User: How does this nanobody sit on its target, a DUF1176 domain-containing protein from Acetobacter cerevisiae?

Target: MGSLPENRGRIWIIPCTVRLSETTQVVIRAMPSSSVELLTFRQWDHGVWKTSPYLFNVTYDDQSGVLTSLHRDDSLGDCGTWTVWQASGADFIMQRLDAKTECDGREGPYRTLYLYPGALPS

Starting nanobody: QVQLVESGGGLVQPGGSLRLSCVASGFTGGIFVSNWFRQAPGKEREFVAGVIWTQGTTYYADSVKGRFTVSRDDAKNTVYLQMNSLKPEDTGVYYCKRLSLDQKKFLWGQGTQVTVSS

Predicted complex (target, then binder):
């Protein structure tokens, strides 16, 4: 459970699946007006942009409104997609997306595929 | 090894000033978000001040607004907390918290003690 900056509402990060190396979560937003909404996020997966409510290994910083998701492609390797959003009002705006698509057994580097304020594909 | 090291704490009289530093080593992705927290004995850790580097936006707890200022030195990969008009209520261990682009998680420093006492 967390707060959006400047008292713009509250969020709940709800686990959907919990595994040894990966947790899948969704984010529920409750506004001061009492409206409640399941949030969805633009995400990138091996060249495909999609919209999904499911995030992975989520971290959230209440103070900055920074939300991160790390979707691992291999539970033993360092590969996958790391996405960073920042709260702007009650919405989350993607700040960056880094990915390492080849699971070669080596640590990093991830490559930046999106950086705000660049355009997101439709 | 990625590390955050706070320094600059000490004993100071009420009304005095201190400047804390949070030096990051082993970070290659720059500073995106840096927050300062403090913890007094027997209390929970509380937010003090922070900065979002990409926008230059700073934000402060109400208890320190107008007295504390966050700044940075990109060349040294360092965040500063300038603390002016210190009060006994500011006493505690001050921690730096920063998002590591390399490790893809928030990291904490070890803390530096600030004591405001006459």
């Amino acid at each position: 459970m967390g707060s959006l900056p400047e008292n713009r509402g509250r969020i709940w990060i709800i686990p959907c699946t919990v595994r040894l190396s990966e947790t899948t979560q969704v984010v529920i937003r409750a506004m001061p007006s009492s409206s409640v909404e399941l949030l969805t996020f633009r995400q990138w997966d091996h060249g495909v942009w999609k919209t999904s409510p499911y995030l992975f290994n989520v971290t959230y910083d209440d103070q900055s409104g920074v939300l991160t998701s790390l979707h691992r492609d291999d539970s033993l390797g360092d590969c996958g997609t790391w996405t960073v959003w920042q709260a702007s009002g009650a919405d989350f705006i993607m700040q960056r997306l880094d990915a390492k698509t080849e699971c070669d057994g080596r640590e990093g580097p991830y490559r930046t595929l999106y950086l705000y304020p660049g355009a997101l594909p439709s | 090894q990625v590390q955050l090291v706070e320094s600059g704490g000490g004993l100071v009289q009420p009304g005095g000033s201190l400047r804390l530093s949070c030096v990051a080593s082993g970070f290659t992705g720059g500073i995106f978000v840096s927050n300062w927290f403090r913890q007094a004995p027997g209390k929970e850790r509380e937010f003090v001040a922070g900065v979002i580097w990409t926008q230059g936006t700073t934000y402060y707890a109400d208890s320190v607004k107008g007295r504390f200022t966050v700044s940075r030195d990109d060349a040294k990969n360092t965040v500063y907390l300038q603390m002016n008009s210190l009060k006994p209520e500011d006493t505690g261990v001050y921690y730096c918290k920063r998002l590591s682009l390399d490790q893809k998680k928030f990291l904490w420093g070890q803390g530096t003690q600030v004591t405001v006492s006459s």

Model: All structures and binding effects here are predicted; none are measured. Numbering runs sequentially along each chain.

In CDR1, F32 and V33 cover a patch around target V66. Framework F47 and CDR2's I52 and Y59 meet the target's Q63–S64 loop, while binder Q55 hydrogen-bonds to target Q86. CDR3's L99, L101 and K104 surround target W82. Target D61 receives a hydrogen bond from binder N35, a salt bridge from K97 and packing from F106.

User: Which way does affinity shift with binder substitutions F to L at position 32, Y to H at 59, S to A at 100 and K to R at 104?

Model: Sharply downward, in the prediction. No reliable pose emerges, so the cause is unclear, though the aromatic packing of binder F32 and Y59 may be hard to replace.

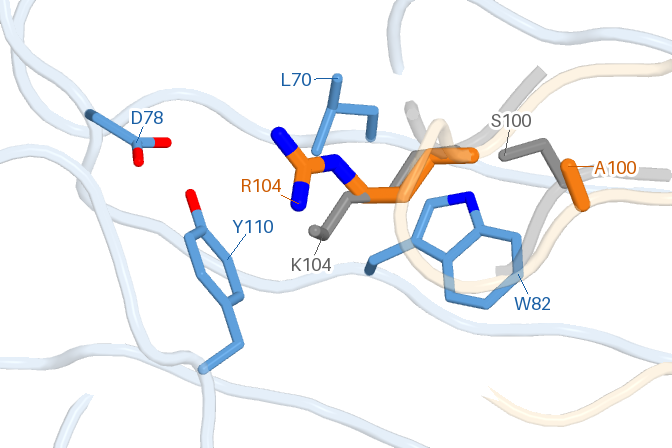
Substitutions K to R at 104 and S to A at 100, old side chains gray and new orange, with target L70, W82 and Y110 in blue. These views use one predicted model apiece and draw its polar contacts as dashes; the text goes by what most predictions agree on, which may be fewer bonds.

User: Does binding survive V to Y at position 33 and Q to T at 55 intact?

Model: No, predicted binding weakens greatly, leaving placement uncertain. Tyrosine may crowd valine's spot against target S64 and V66, and threonine may not reach target Q86.

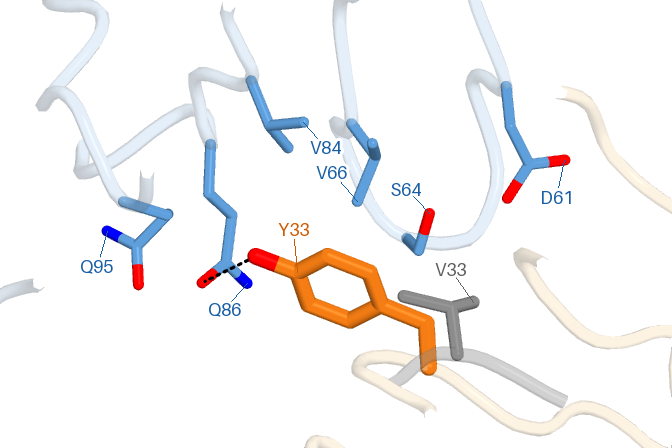
V to Y at 33, with target S64 and V66.

User: Would you expect V to S at position 33, K to Y at 97, L to V at 101 and K to Y at 104 to help?

Model: No, they should severely hinder engagement. Without a dependable pose, I can only suspect lost nonpolar packing on target V66 and W82.

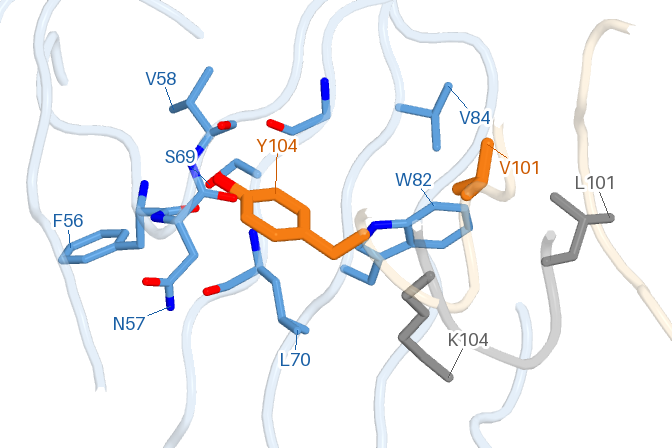
Substitutions at 101 and 104 overlaid on the parent pose, with target L70 and W82.

User: Predict the affinity shift for V to Y at position 33, N to K at 35 and K to L at 97.

Model: Downward; predicted affinity drops steeply. The variant has no convincing pose, perhaps because it replaces the polar partners of target D61 while enlarging binder position 33.

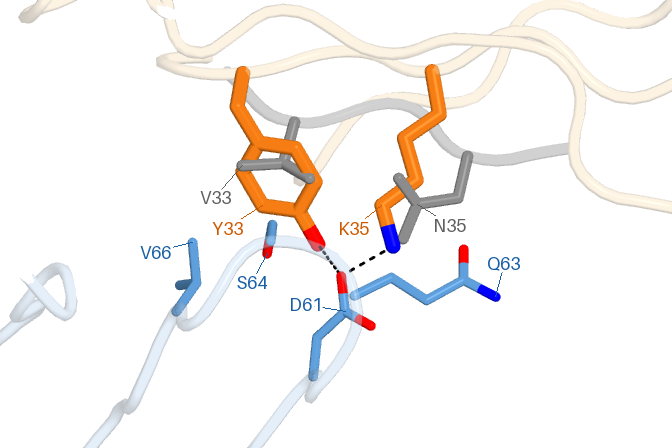
V to Y at 33 and N to K at 35, with target D61 and V66.

User: Does binding survive N to S at position 35, I to S at 52, Y to Q at 59 and F to R at 106?

Model: No, modelled binding is far weaker, with no trustworthy placement. The smaller side chains plausibly withdraw support from target D61, Q63 and S64.

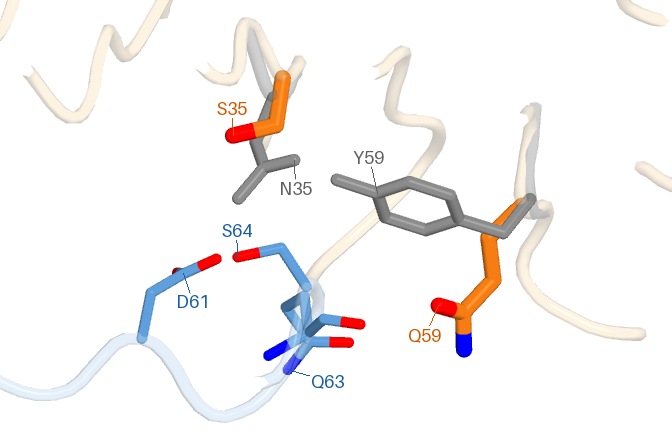
Substitutions at 35 and 59 overlaid on the parent pose, with target D61, Q63 and S64.

User: Should I to L at position 52, Q to G at 55, K to F at 104 and F to W at 106 help?

Model: No, predicted engagement seems about the same, so the parent sequence stays. Binder F104 keeps lysine's packing on target L70, W82 and Y110, suggesting that charge is dispensable there. Binder W106 adds a hydrogen bond to target T59, possibly offsetting the lost hydrogen bond to Q86 and salt bridge to D61.

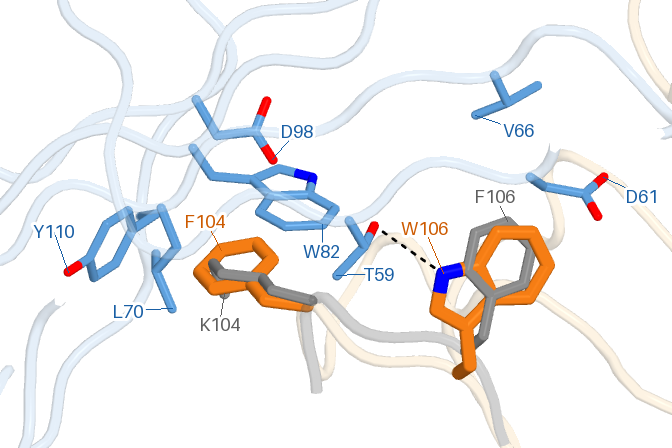
K to F at 104 and F to W at 106, with target T59, L70 and W82.

User: Where does affinity go with N to L at position 35, K to H at 97, K to W at 104 and F to Y at 106?

Model: Far downward, as computed, and the pose is unresolved. One possible reason is that leucine cannot replace asparagine's hydrogen bond to target D61.

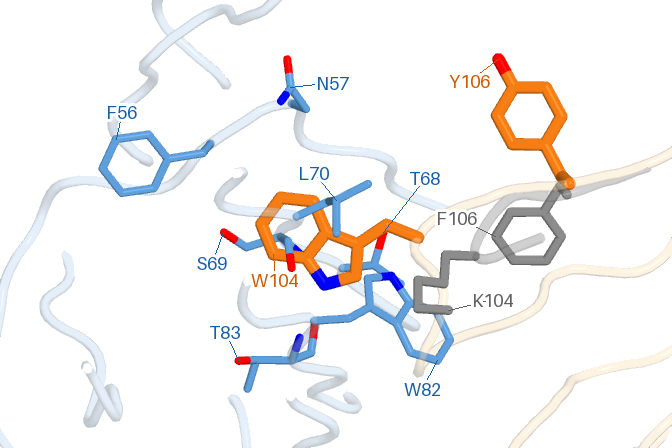
Substitutions at 104 and 106 overlaid on the parent pose, with target L70 and W82.

User: Does binding survive Q to N at position 55 and L to P at 101?

Model: Yes, and it is predicted to improve; this becomes the parent sequence. Proline keeps leucine's contacts with target W82 and R96 and may stiffen CDR3. Binder N55 loses the bond to target Q86, which binder I52 now touches. Binder F32 shifts from target V66 and V84 toward R96 and L115. Neither substitution can take sole credit.

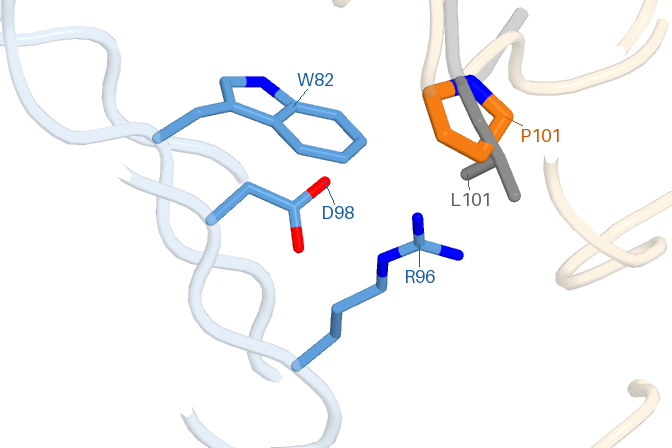
L to P at 101, with target W82, R96 and D98.

User: Would you expect F to I at position 32, T to I at 54 and F to W at 106 to help?

Model: Yes, they are predicted to help, and all carry forward. Binder I32 settles on target W82 and V84, while I54 takes over F32's packing on target Q95 and L115; threonine only grazes that area. Binder W106 still lies against target D61, and its ring NH offers target T59 a hydrogen bond that phenylalanine cannot. Binder N55 also bonds to target Q86.

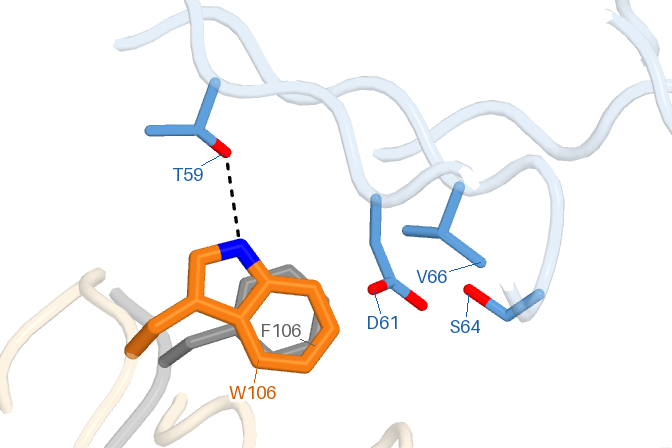
F to W at 106, with target T59 and D61.

User: Predict the shift for G to E at position 29, V to Q at 33, N to Y at 35 and W to K at 106.

Model: Downward; expected affinity falls greatly. No clear pose explains it, but the variant replaces side chains that meet target T59, D61 and V66.

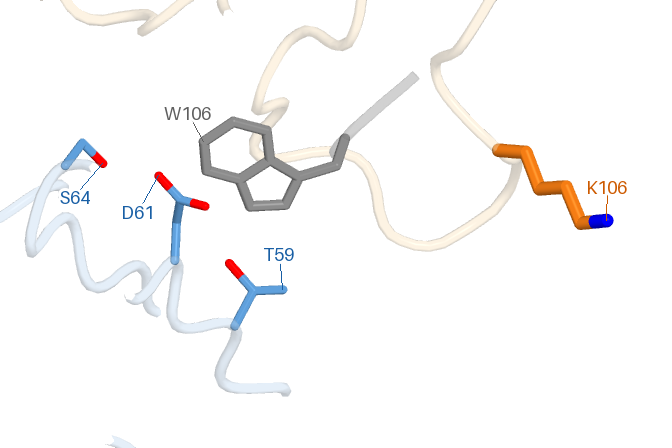
W to K at 106 overlaid on the parent pose, with target T59 and D61.

User: Does binding survive S to A at position 34 and D to E at 102?

Model: Yes, essentially intact in the prediction. Neither position steadily touches the target before or after. Binder L99 gains contact with target V84, but the parent sequence stays.

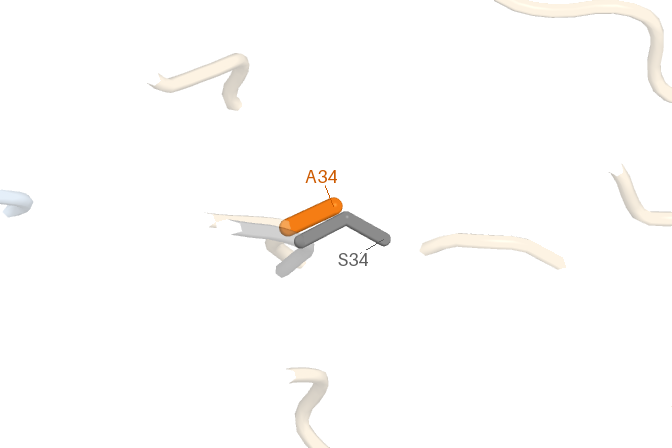
S to A at 34, with no target residue close enough to draw.

User: Should I to F at position 52 and P to F at 101 help engagement?

Model: No, they should hinder it badly. Binder F52 leaves target S64 for V66 and Q95, F101 additionally reaches target D98, and binder L99 loses target T68. The rings may wedge the interface out of its fit.

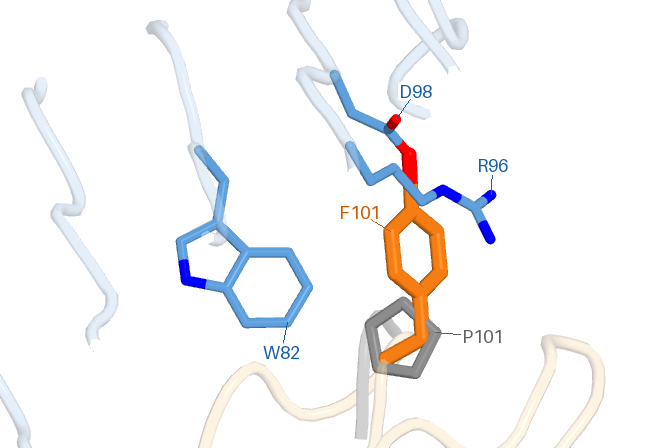
P to F at 101, with target W82, R96 and D98.

User: Which way does affinity move with I to T at position 32, V to I at 33, N to R at 35 and K to R at 104?

Model: Steeply downward, by prediction, with no credible pose. Arginine could complement target D61 in charge, but may be too long for binder position 35.

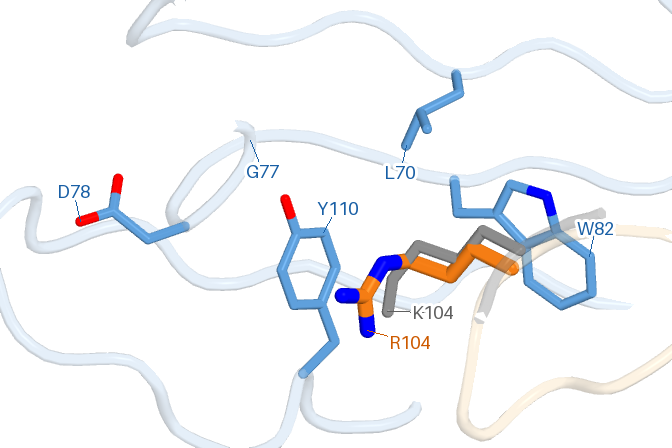
K to R at 104, with target L70, W82 and Y110.

User: Does binding survive T to S at position 57 and D to E at 102?

Model: Yes, modelled binding is about unchanged. These conservative substitutions involve no lasting target contact, old or new, and the parent sequence stands.

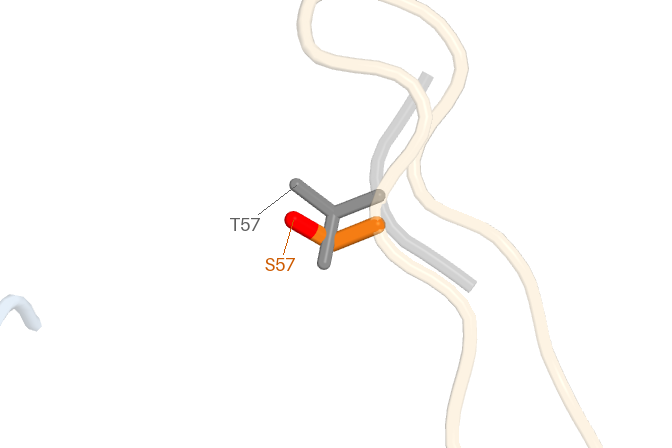
T to S at 57, with no target residue close enough to draw.

User: Would you expect I to N at position 52, W to T at 53, G to D at 56 and D to E at 102 to help?

Model: Yes, predicted engagement improves, making this the parent sequence. Where isoleucine only packs, the amide of binder N52 hydrogen-bonds to target Q86 and the S64 backbone. Binder I54 gains target Q86 as N55 releases it, and binder I32 leaves target W82. The other substituted positions make no steady contact, so N52 is the plausible contributor, though no variant isolates it.

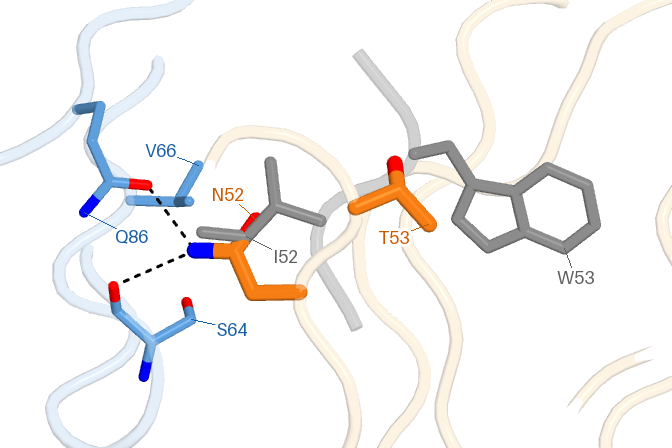
I to N at 52 and W to T at 53, with target S64, V66 and Q86.

User: Predict the shift for V to S at position 33 and P to F at 101.

Model: Downward; computed affinity drops sharply. Binder S33 trades packing on target S64 and V66 for a hydrogen bond to S64, while binder F101 keeps proline's partners. Binder K97 regains its salt bridge to target D61, but lost nonpolar packing or loop rigidity may matter more.

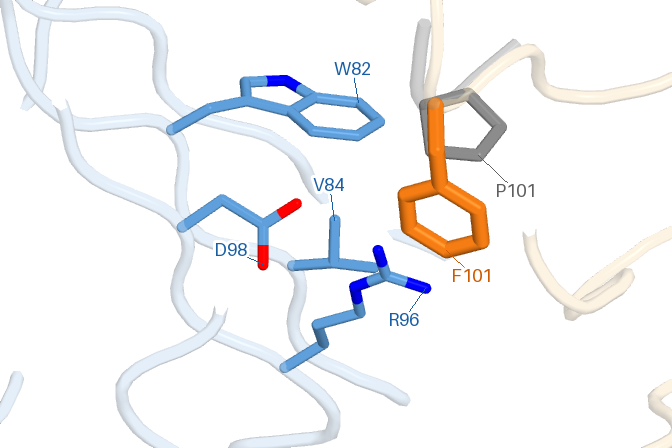
P to F at 101, with target W82 and R96.

User: Which design is best overall, and what does this target want?

Model: The last parent sequence is predicted to bind far better than the start. It carries I32, N52, T53, I54, N55, D56, P101, E102 and W106.

Final nanobody: QVQLVESGGGLVQPGGSLRLSCVASGFTGGIIVSNWFRQAPGKEREFVAGVNTINDTTYYADSVKGRFTVSRDDAKNTVYLQMNSLKPEDTGVYYCKRLSPEQKKWLWGQGTQVTVSS

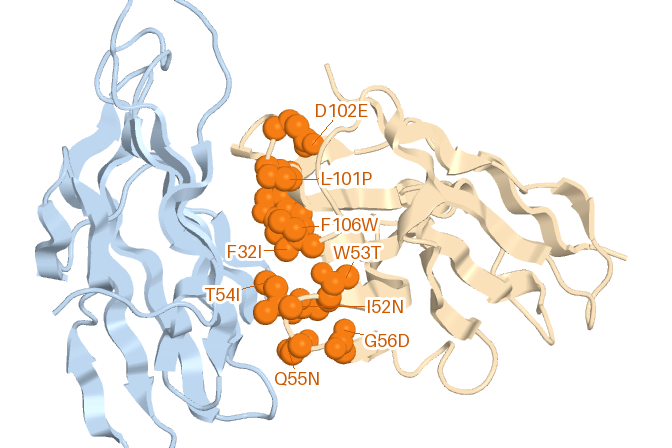
The final complex, target pale blue and binder pale orange, with side chains that differ from the start as orange spheres.

The predictions favor well-placed hydrogen bonds: binder N35 to target D61, N52 to target S64 and Q86, and W106 to target T59. Around these they favor packing, with compact V33 on target V66, I54 on target Q86 and Q95, and aromatic F47 and Y59 on target Q63. Target W82 suits the hydrocarbon surfaces of binder L99, P101 and K104. The K97 salt bridge appears dispensable.

They argue against replacing binder V33 or N35, or putting phenylalanine at 101. Every such variant fares far worse, although each also carries other substitutions.